Mutating an antibody against a NIPSNAP protein

A glutamate cradled by an antibody loop stands out in this site on a NIPSNAP domain-containing protein from Micrococcaceae. The site spans an acidic helical surface and neighboring strands and loops.

Target: MTVLPEMIATDTSERTTWMRRYTLEPSLADQFVQFLSQEVFPAREGRGFTIESVWLDSDKSQLTWFVSRLGSSAEFAEAEQAWEDSEERAEIFAGKPQFVTGKDVREVIRLR

Starting antibody Fv: VH: QVQLQESGPGLVAPSQSLSITCTVSGFSLSEHAINWVRQPPGKGLEWLGMIRQKGTTDYNSALKSRLSISKDNSKSQVFLKMNSLHTDDTARYYCARKISESLGYWGQGTTLTVSS VL: DIVLTQSPASLSASVGETVTITCRASGNVYVDLAWYQQKQGKSPQLLVYYVSNLADGVPSRFSGSGSGTQYSLKINSLQPEDFGSYYCQHNDNGKFTFGGGTKLEIK

Modelled complex:
Amino acid sequence: MTVLPEMIATDTSERTTWMRRYTLEPSLADQFVQFLSQEVFPAREGRGFTIESVWLDSDKSQLTWFVSRLGSSAEFAEAEQAWEDSEERAEIFAGKPQFVTGKDVREVIRLR
Amino acid sequence: QVQLQESGPGLVAPSQSLSITCTVSGFSLSEHAINWVRQPPGKGLEWLGMIRQKGTTDYNSALKSRLSISKDNSKSQVFLKMNSLHTDDTARYYCARKISESLGYWGQGTTLTVSS
Amino acid sequence: DIVLTQSPASLSASVGETVTITCRASGNVYVDLAWYQQKQGKSPQLLVYYVSNLADGVPSRFSGSGSGTQYSLKINSLQPEDFGSYYCQHNDNGKFTFGGGTKLEIK
């Protein structure tokens, strides 16, 4: 047998996905969608995140998006925190209006 | 395991400088920011400042002129320096790391007394 | 800079009671509002983040709510271990502000 149990357990093919659901400040919804697309998503992609899908309620009251990254739940959480602690994120969010009035963030399992 | 531990001089005279060290383990300072918070005896929490991955800092506006935060990633150490100490700087000093946007990991704190 | 004003500064209540602690912000803080518990002689511990999300291991008798400039921490069915101080906190893109604190005494 050429494969060790620890090598199998550390296979990086595992992928973790989070759902992020935001309640939006209504007058800022379109601006927020542009901000995410133009600035936030490219920066996250540069850090190994994949933006799986992005959905806006038809009345623009809530935005739901799914983001994934190769690795375990713990590795995702550390990468998320590294993004949140970064100079890059601080610069991107500097001077931005308060877009979001509610957040619901949780790990999810992709079924399809 | 994420751990943080503060160490400092304990007792310092007024007008002198303070240097407190935060030693971390279980994560890399090249990937995470560290925050400093103090608490005077019997009083509330006061955020002092933070240092990010690449060494940029933010400080409490009221204390900015007296504070300096630096780090040595290879030693897993963050340094808080405060100049021109007053007796009002007597407090317990904590270093902390975020979970999400909030301070979820805290050191035990180290007490500084500023007294003649 | 945002200023957070907590009330009451101190509060006494009996085991089994429900209490509410409030935090008023000098401007909108939206989702960047957290609550901490600090027991005597211990480091603060995160209770609530994003206004209403419980940190891991926090009992469901704690709940956060609010919007705009008004926020609350509610503790249902007080237990003896809930004695201590409570702080609200705002995070403005890495810059933190704490409220003045509320001391909860159990009688």
């Amino acid at each position: 047998m050429t494969v060790l149990p620890e090598m199998i357990a550390t296979d990086t093919s595992e992928r973790t996905t989070w759902m992020r659901r935001y309640t939006l400040e209504p007058s800022l919804a379109d601006q927020f969608v542009q901000f995410l697309s133009q600035e936030v998503f490219p920066a996250r992609e540069g850090r190994g995140f994949t933006i799986e899908s992005v959905w806006l309620d038809s009345d623009k009251s809530q935005l739901t998006w799914f983001v994934s990254r190769l690795g375990s739940s713990a590795e995702f959480a550390e990468a998320e925190q590294a993004w949140e602690d970064s100079e890059e994120r601080a610069e991107i969010f500097a001077g931005k209006p308060q877009f979001v009035t509610g957040k619901d963030v949780r790990e999810v399992i992709r079924l399809r | 395991q994420v751990q943080l531990q503060e160490s400092g001089p304990g007792l310092v005279a007024p007008s002198q400088s303070l240097s407190i060290t935060c030693t971390v383990s279980g994560f890399s300072l090249s990937e995470h920011a560290i925050n400093w918070v103090r608490q005077p005896p019997g009083k509330g929490l006061e955020w002092l400042g933070m240092i990010r991955q690449k060494g940029t800092t933010d400080y409490n506006s009221a204390l900015k002129s007296r504070l300096s935060i630096s780090k040595d990633n290879s030693k897993s150490q963050v340094f808080l320096k405060m100049n021109s100490l007053h007796t009002d700087d007597t407090a317990r000093y904590y270093c902390a790391r975020k979970i999400s946007e909030s301070l979820g990991y805290w050191g035990q704190g180290t007490t500084l007394t500023v007294s003649s | 800079d945002i200023v957070l004003t907590q009330s009451p500064a101190s509060l006494s209540a009996s085991v089994g009671e429900t209490v509410t602690i409030t935090c008023r912000a000098s401007g909108n803080v939206y989702v960047d509002l957290a609550w901490y518990q600090q027991k005597q002689g211990k480091s603060p511990q995160l209770l609530v983040y994003y206004v209403s999300n419980l940190a891991d291991g926090v009992p469901s008798r704690f709940s956060g709510s609010g919007s705009g400039t008004q926020y609350s921490l509610k503790i249902n069915s007080l237990q003896p271990e809930d004695f201590g101080s409570y702080y609200c906190q705002h995070n403005d893109n890495g810059k933190f502000t704490f409220g003045g604190g509320t001391k909860l005494e159990i009688k």

All structures here are predicted, and the binding outcomes are computed from them rather than measured. H: and L: mark the heavy and light chains, each numbered sequentially, and target residues have no prefix. Each candidate is made from, and compared with, the best design so far, called the parent.

L:Asn53 in CDR-L2 grazes Lys103. What happens to binding with L:N53Q?

Result: Predicted binding is roughly unchanged, and the parent stays. The longer amide also reaches Asp104 and Val105, probably too lightly to matter.

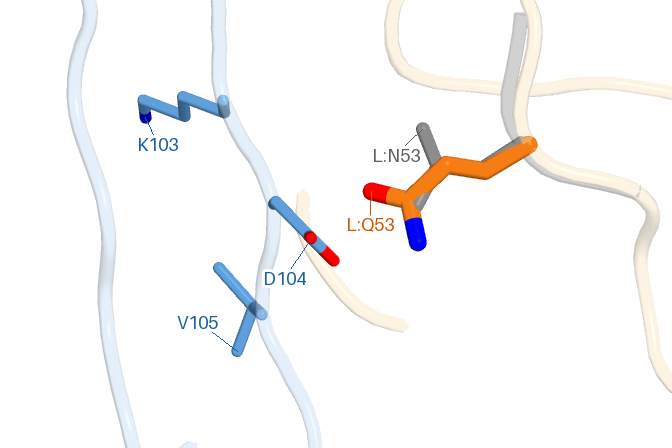
L:N53Q beside Lys103, Asp104 and Val105, with the old side chain gray, the new one orange and target residues blue. Here and below, any dashes link polar atoms that lie close in one sampled model; the text counts only contacts that most of the models share.

H:Phe27 in CDR-H1 brushes Glu78, while H:Lys54 in CDR-H2 rests against Glu87 and gives it a backbone hydrogen bond. Is binding increased, decreased or unchanged by H:F27S with H:K54L?

Result: Greatly decreased in the prediction, so both are dropped. Neither new residue holds the target, and H:His32 loses Glu78, although L:Asp32 gains a salt bridge to Lys103. Either mutation may unsettle its loop.

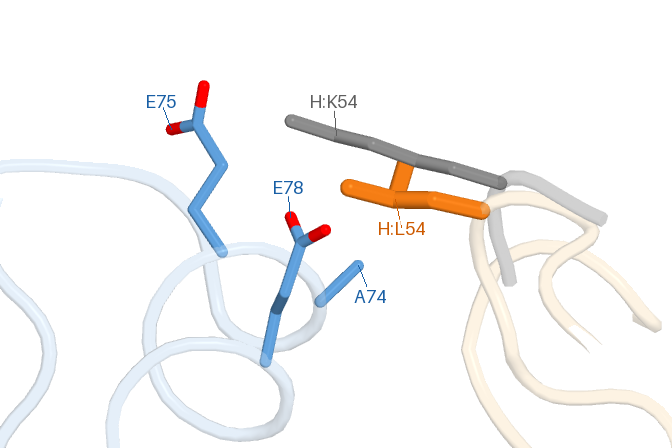
H:K54L near Ala74, Glu75 and Glu78, with the parent laid onto the new pose.

H:Arg97 in CDR-H3 forms a salt bridge with Glu78. Would you estimate that H:R97D strengthens, weakens or preserves binding?

Result: It weakens binding sharply, by this estimate, and is discarded. No reliable binding arrangement emerges, plausibly because aspartate repels the glutamate that arginine attracts.

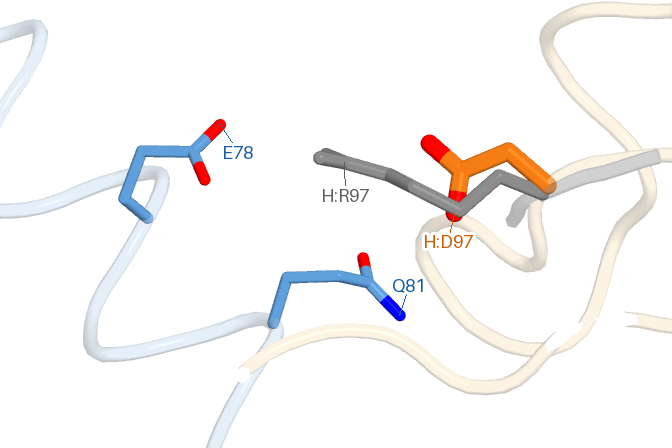
H:R97D laid onto the parent's pose beside Glu78 and Gln81.

The backbone of H:Ser100 in CDR-H3 hydrogen-bonds to Gln81, while L:Gly94 in CDR-L3 has no lasting contact. What happens with H:S100N and L:G94T?

Result: Modelled binding hardly moves, and the parent stays. The backbone bond switches to Glu84, and neighboring loop residues pick up Gln81 and Glu84, apparently without net benefit. L:Thr94 remains unengaged.

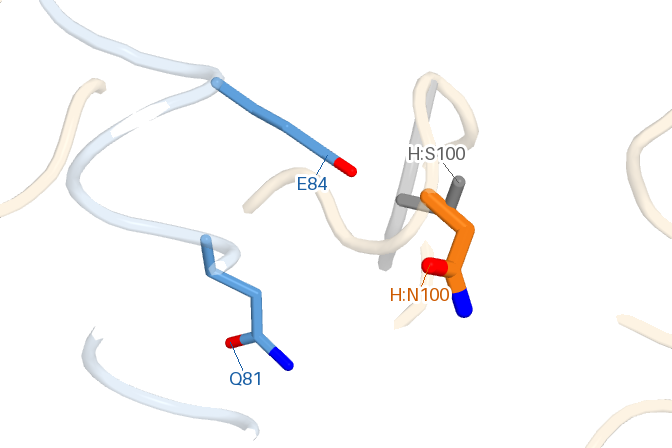
H:S100N beside Gln81 and Glu84.

H:Ile99 in CDR-H3 lightly touches Gln81. Does H:I99Q increase binding, decrease it or leave it unchanged?

Result: Predicted binding decreases, so isoleucine stays. Glutamine only skims Gln81 and Glu84. Its neighbors gain hydrogen bonds while H:His32 loses packing against Glu78, so the contacts offer no clear explanation.

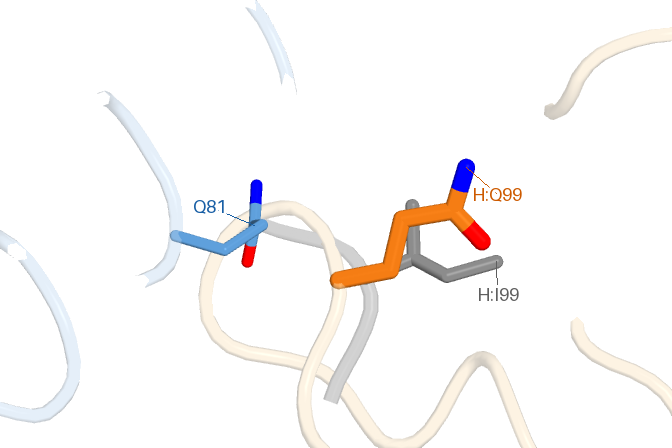
H:I99Q beside Gln81.

H:Arg52 in CDR-H2 lies against Glu87 and Ala90. Does H:R52H strengthen, weaken or preserve binding?

Result: Computed binding is far weaker, and arginine is retained. The antibody cannot be placed with confidence. Histidine, shorter and mostly neutral, probably lacks the reach and charge that suit this acidic spot.

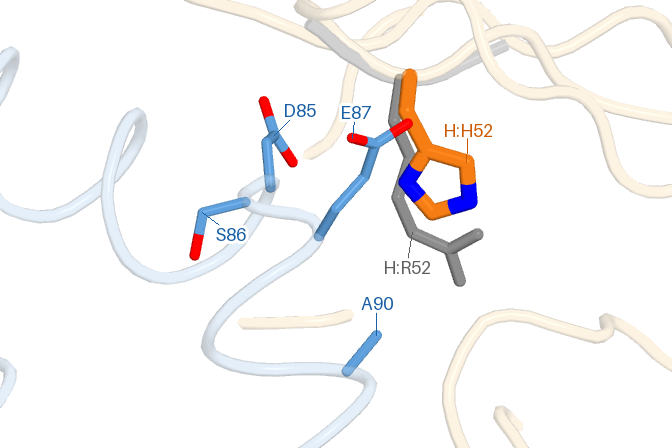
H:R52H among Asp85, Ser86, Glu87 and Ala90.

L:Tyr30 in CDR-L1 rests on Gln98 and Thr101. What happens if we go with L:Y30G?

Result: Predicted binding improves, and this candidate becomes the parent. Glycine merely brushes Gln98 and Val100, but L:Asn28 now packs against Gln98, L:Asn93 against Phe93 and H:Gln53 against Asp85. Removing the ring may let the surrounding loops settle closer.

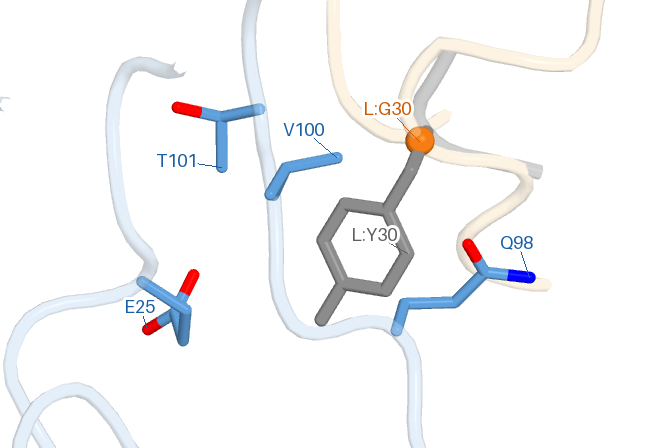
L:Y30G with Glu25, Gln98, Val100 and Thr101.

H:His32 in CDR-H1 hydrogen-bonds to Glu78 and Asp85 and lies against Glu78, Gln81 and Ala82. How would you classify the effect of H:H32R?

Result: About unchanged in the prediction, so histidine stays. Arginine bonds to Gln81 and pairs with Asp85, but H:Arg97 loses its bridge to Glu78. The gain and loss seem to cancel.

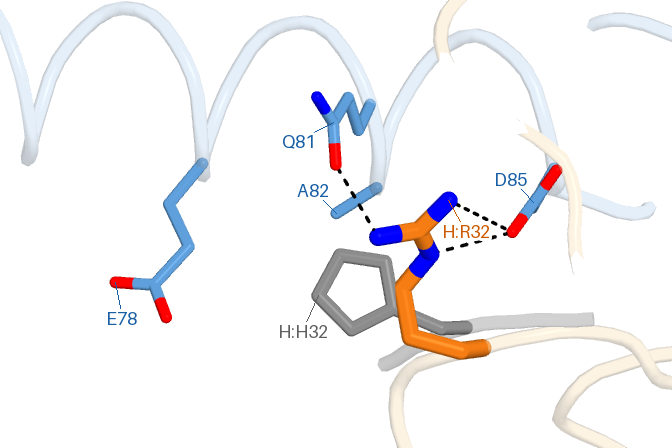
H:H32R facing Glu78, Gln81, Ala82 and Asp85.

H:Arg52 still meets Glu87 and Ala90, and L:Val29 in CDR-L1 grazes Gln98. What is your estimate for H:R52M with L:V29D?

Result: Predicted binding weakens greatly, and both are dropped. Neither replacement keeps a stable contact, and H:Ser100 loses its bond to Gln81. A need for arginine would fit the histidine result too, though the added aspartate may contribute.

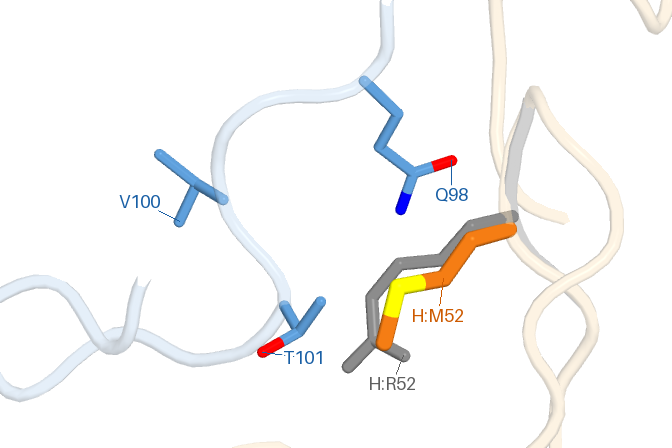
H:R52M near Gln98, Val100 and Thr101, with the parent laid onto the new pose.

H:Ala33 in CDR-H1 sits against Asp85 and bonds to it through the backbone, while L:Gly30 skims Gln98 and Val100. What happens with H:A33V and L:G30L?

Result: Modelled binding gets much weaker, and the parent stays. No dependable complex is predicted. Added bulk at either position could crowd the interface.

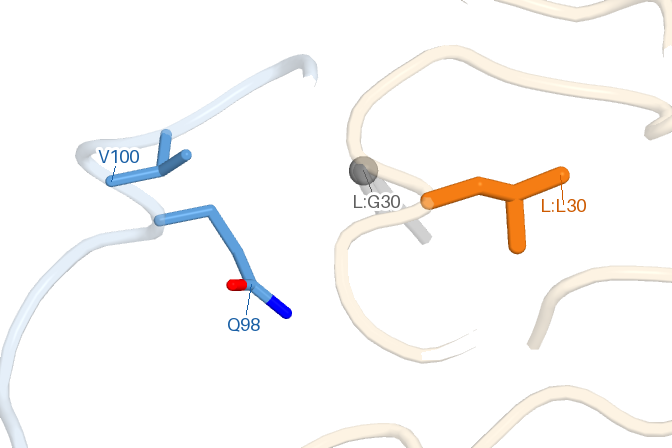
L:G30L beside Gln98 and Val100.

H:Ser100 has its backbone bond to Gln81, and L:Asn28 in CDR-L1 leans on Gln98. Is binding increased, decreased or unchanged by H:S100G with L:N28I?

Result: Decreased, as computed, so neither is kept. The antibody sits differently, with H:Gly100 bonding to Asp85 and L:Ile28 meeting Asp104. A more flexible heavy loop or the new hydrophobic side chain could drive the shift.

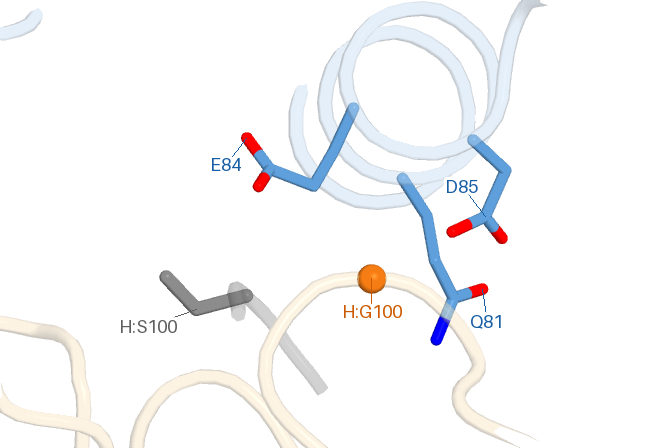
H:S100G with Gln81, Glu84 and Asp85.

L:N28S alone shortens the side chain resting on Gln98. Does it strengthen, weaken or preserve binding?

Result: It roughly preserves predicted binding, and the parent stays. Serine only just reaches Gln98, suggesting that this packing contributes little.

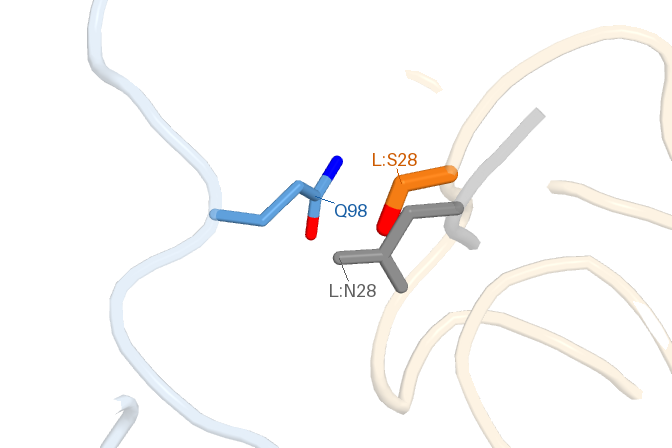
L:N28S beside Gln98.

H:Thr56 in CDR-H2 holds Glu87 through packing and both backbone and side-chain hydrogen bonds, while L:Asn28 meets Gln98. What happens with H:T56S and L:N28M?

Result: Very little in the prediction, and neither is carried forward. Serine keeps the Glu87 contacts, presumably because it retains the hydroxyl. Methionine grazes Gln98, and L:Val31 gains a backbone bond with Val100.

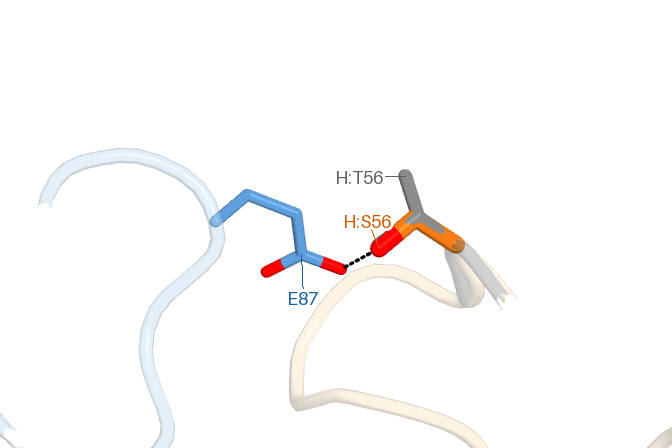
H:T56S beside Glu87.

In CDR-H3, H:Lys98 forms a salt bridge with Asp85, and H:Ser100 bonds to Gln81. How would you classify H:K98L with H:S100F?

Result: Predicted binding increases, making this the parent. Leucine gives up the bridge and only brushes Gln81 and Asp85. Phenylalanine packs against Trp18 and Val105 while its backbone bonds to Glu84, and H:Arg97 and H:Ile99 engage Gln81. Covering the hydrophobic patch is a likely reason, although neither mutation is tested alone.

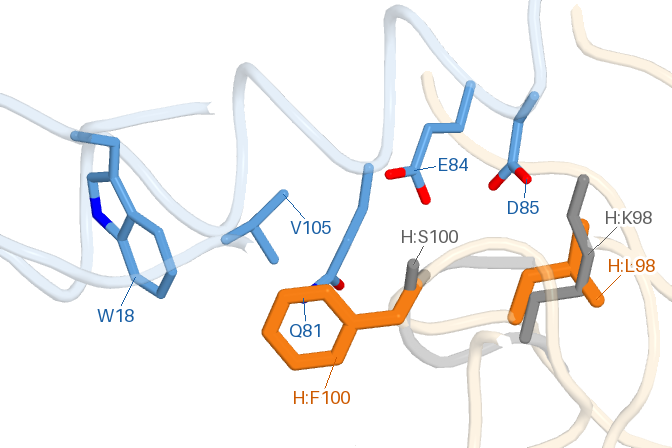
H:S100F and H:K98L with Trp18, Gln81, Glu84, Asp85 and Val105.

H:Ala33 still holds Asp85, and H:Arg97 now bonds to both Glu78 and Gln81. Do H:A33R and H:R97T together strengthen, weaken or preserve binding?

Result: They weaken predicted binding greatly, and the parent stays. H:Arg33 gains a salt bridge to Asp85, but H:Thr97 has no lasting contact, H:Ile99 loses its packing against Gln81 and H:Phe100 leaves Val105. Losing the Glu78 bridge probably matters, as with H:R97D, and crowding at H:33 may add to the cost.

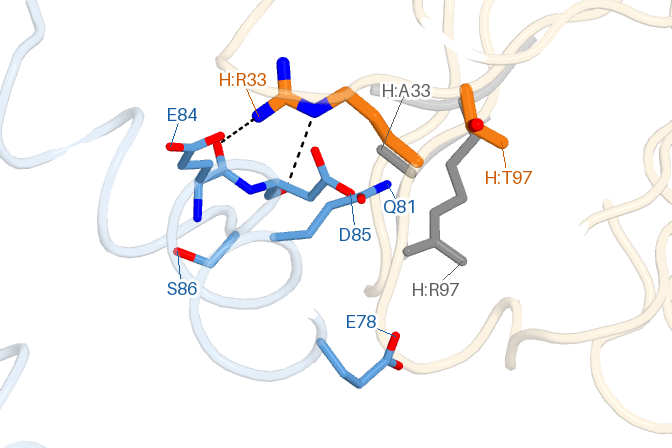
H:A33R and H:R97T with Glu78, Gln81, Glu84, Asp85 and Ser86.

The best design carries L:Y30G, H:K98L and H:S100F, and is predicted to bind far better than the start: VH: QVQLQESGPGLVAPSQSLSITCTVSGFSLSEHAINWVRQPPGKGLEWLGMIRQKGTTDYNSALKSRLSISKDNSKSQVFLKMNSLHTDDTARYYCARLIFESLGYWGQGTTLTVSS VL: DIVLTQSPASLSASVGETVTITCRASGNVGVDLAWYQQKQGKSPQLLVYYVSNLADGVPSRFSGSGSGTQYSLKINSLQPEDFGSYYCQHNDNGKFTFGGGTKLEIK

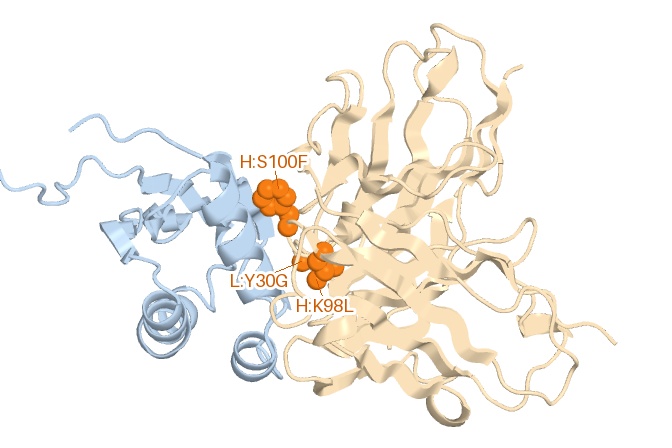
The final complex, with the target pale blue, the antibody pale orange and the mutated side chains as orange spheres.

Along the acidic helical surface, the predictions favor arginines at H:97, facing Glu78, and H:52, beside Glu87. Threonine or serine at H:56 supplies a hydroxyl to Glu87, histidine or arginine serves at H:32, and the small H:Ala33 fits against Asp85. Positive charge is not needed everywhere, since the best design trades the H:98 salt bridge for leucine alongside an aromatic H:100 that covers Trp18 and Val105.

On the light chain, the predictions favor glycine at L:30 and tolerate modest changes at L:28 and L:53. They argue against replacing H:Arg52 or H:Arg97 and against glutamine at H:99. Less certainly, because the mutations come in pairs, they disfavor enlarging H:Ala33 or giving up H:Phe27 and H:Lys54.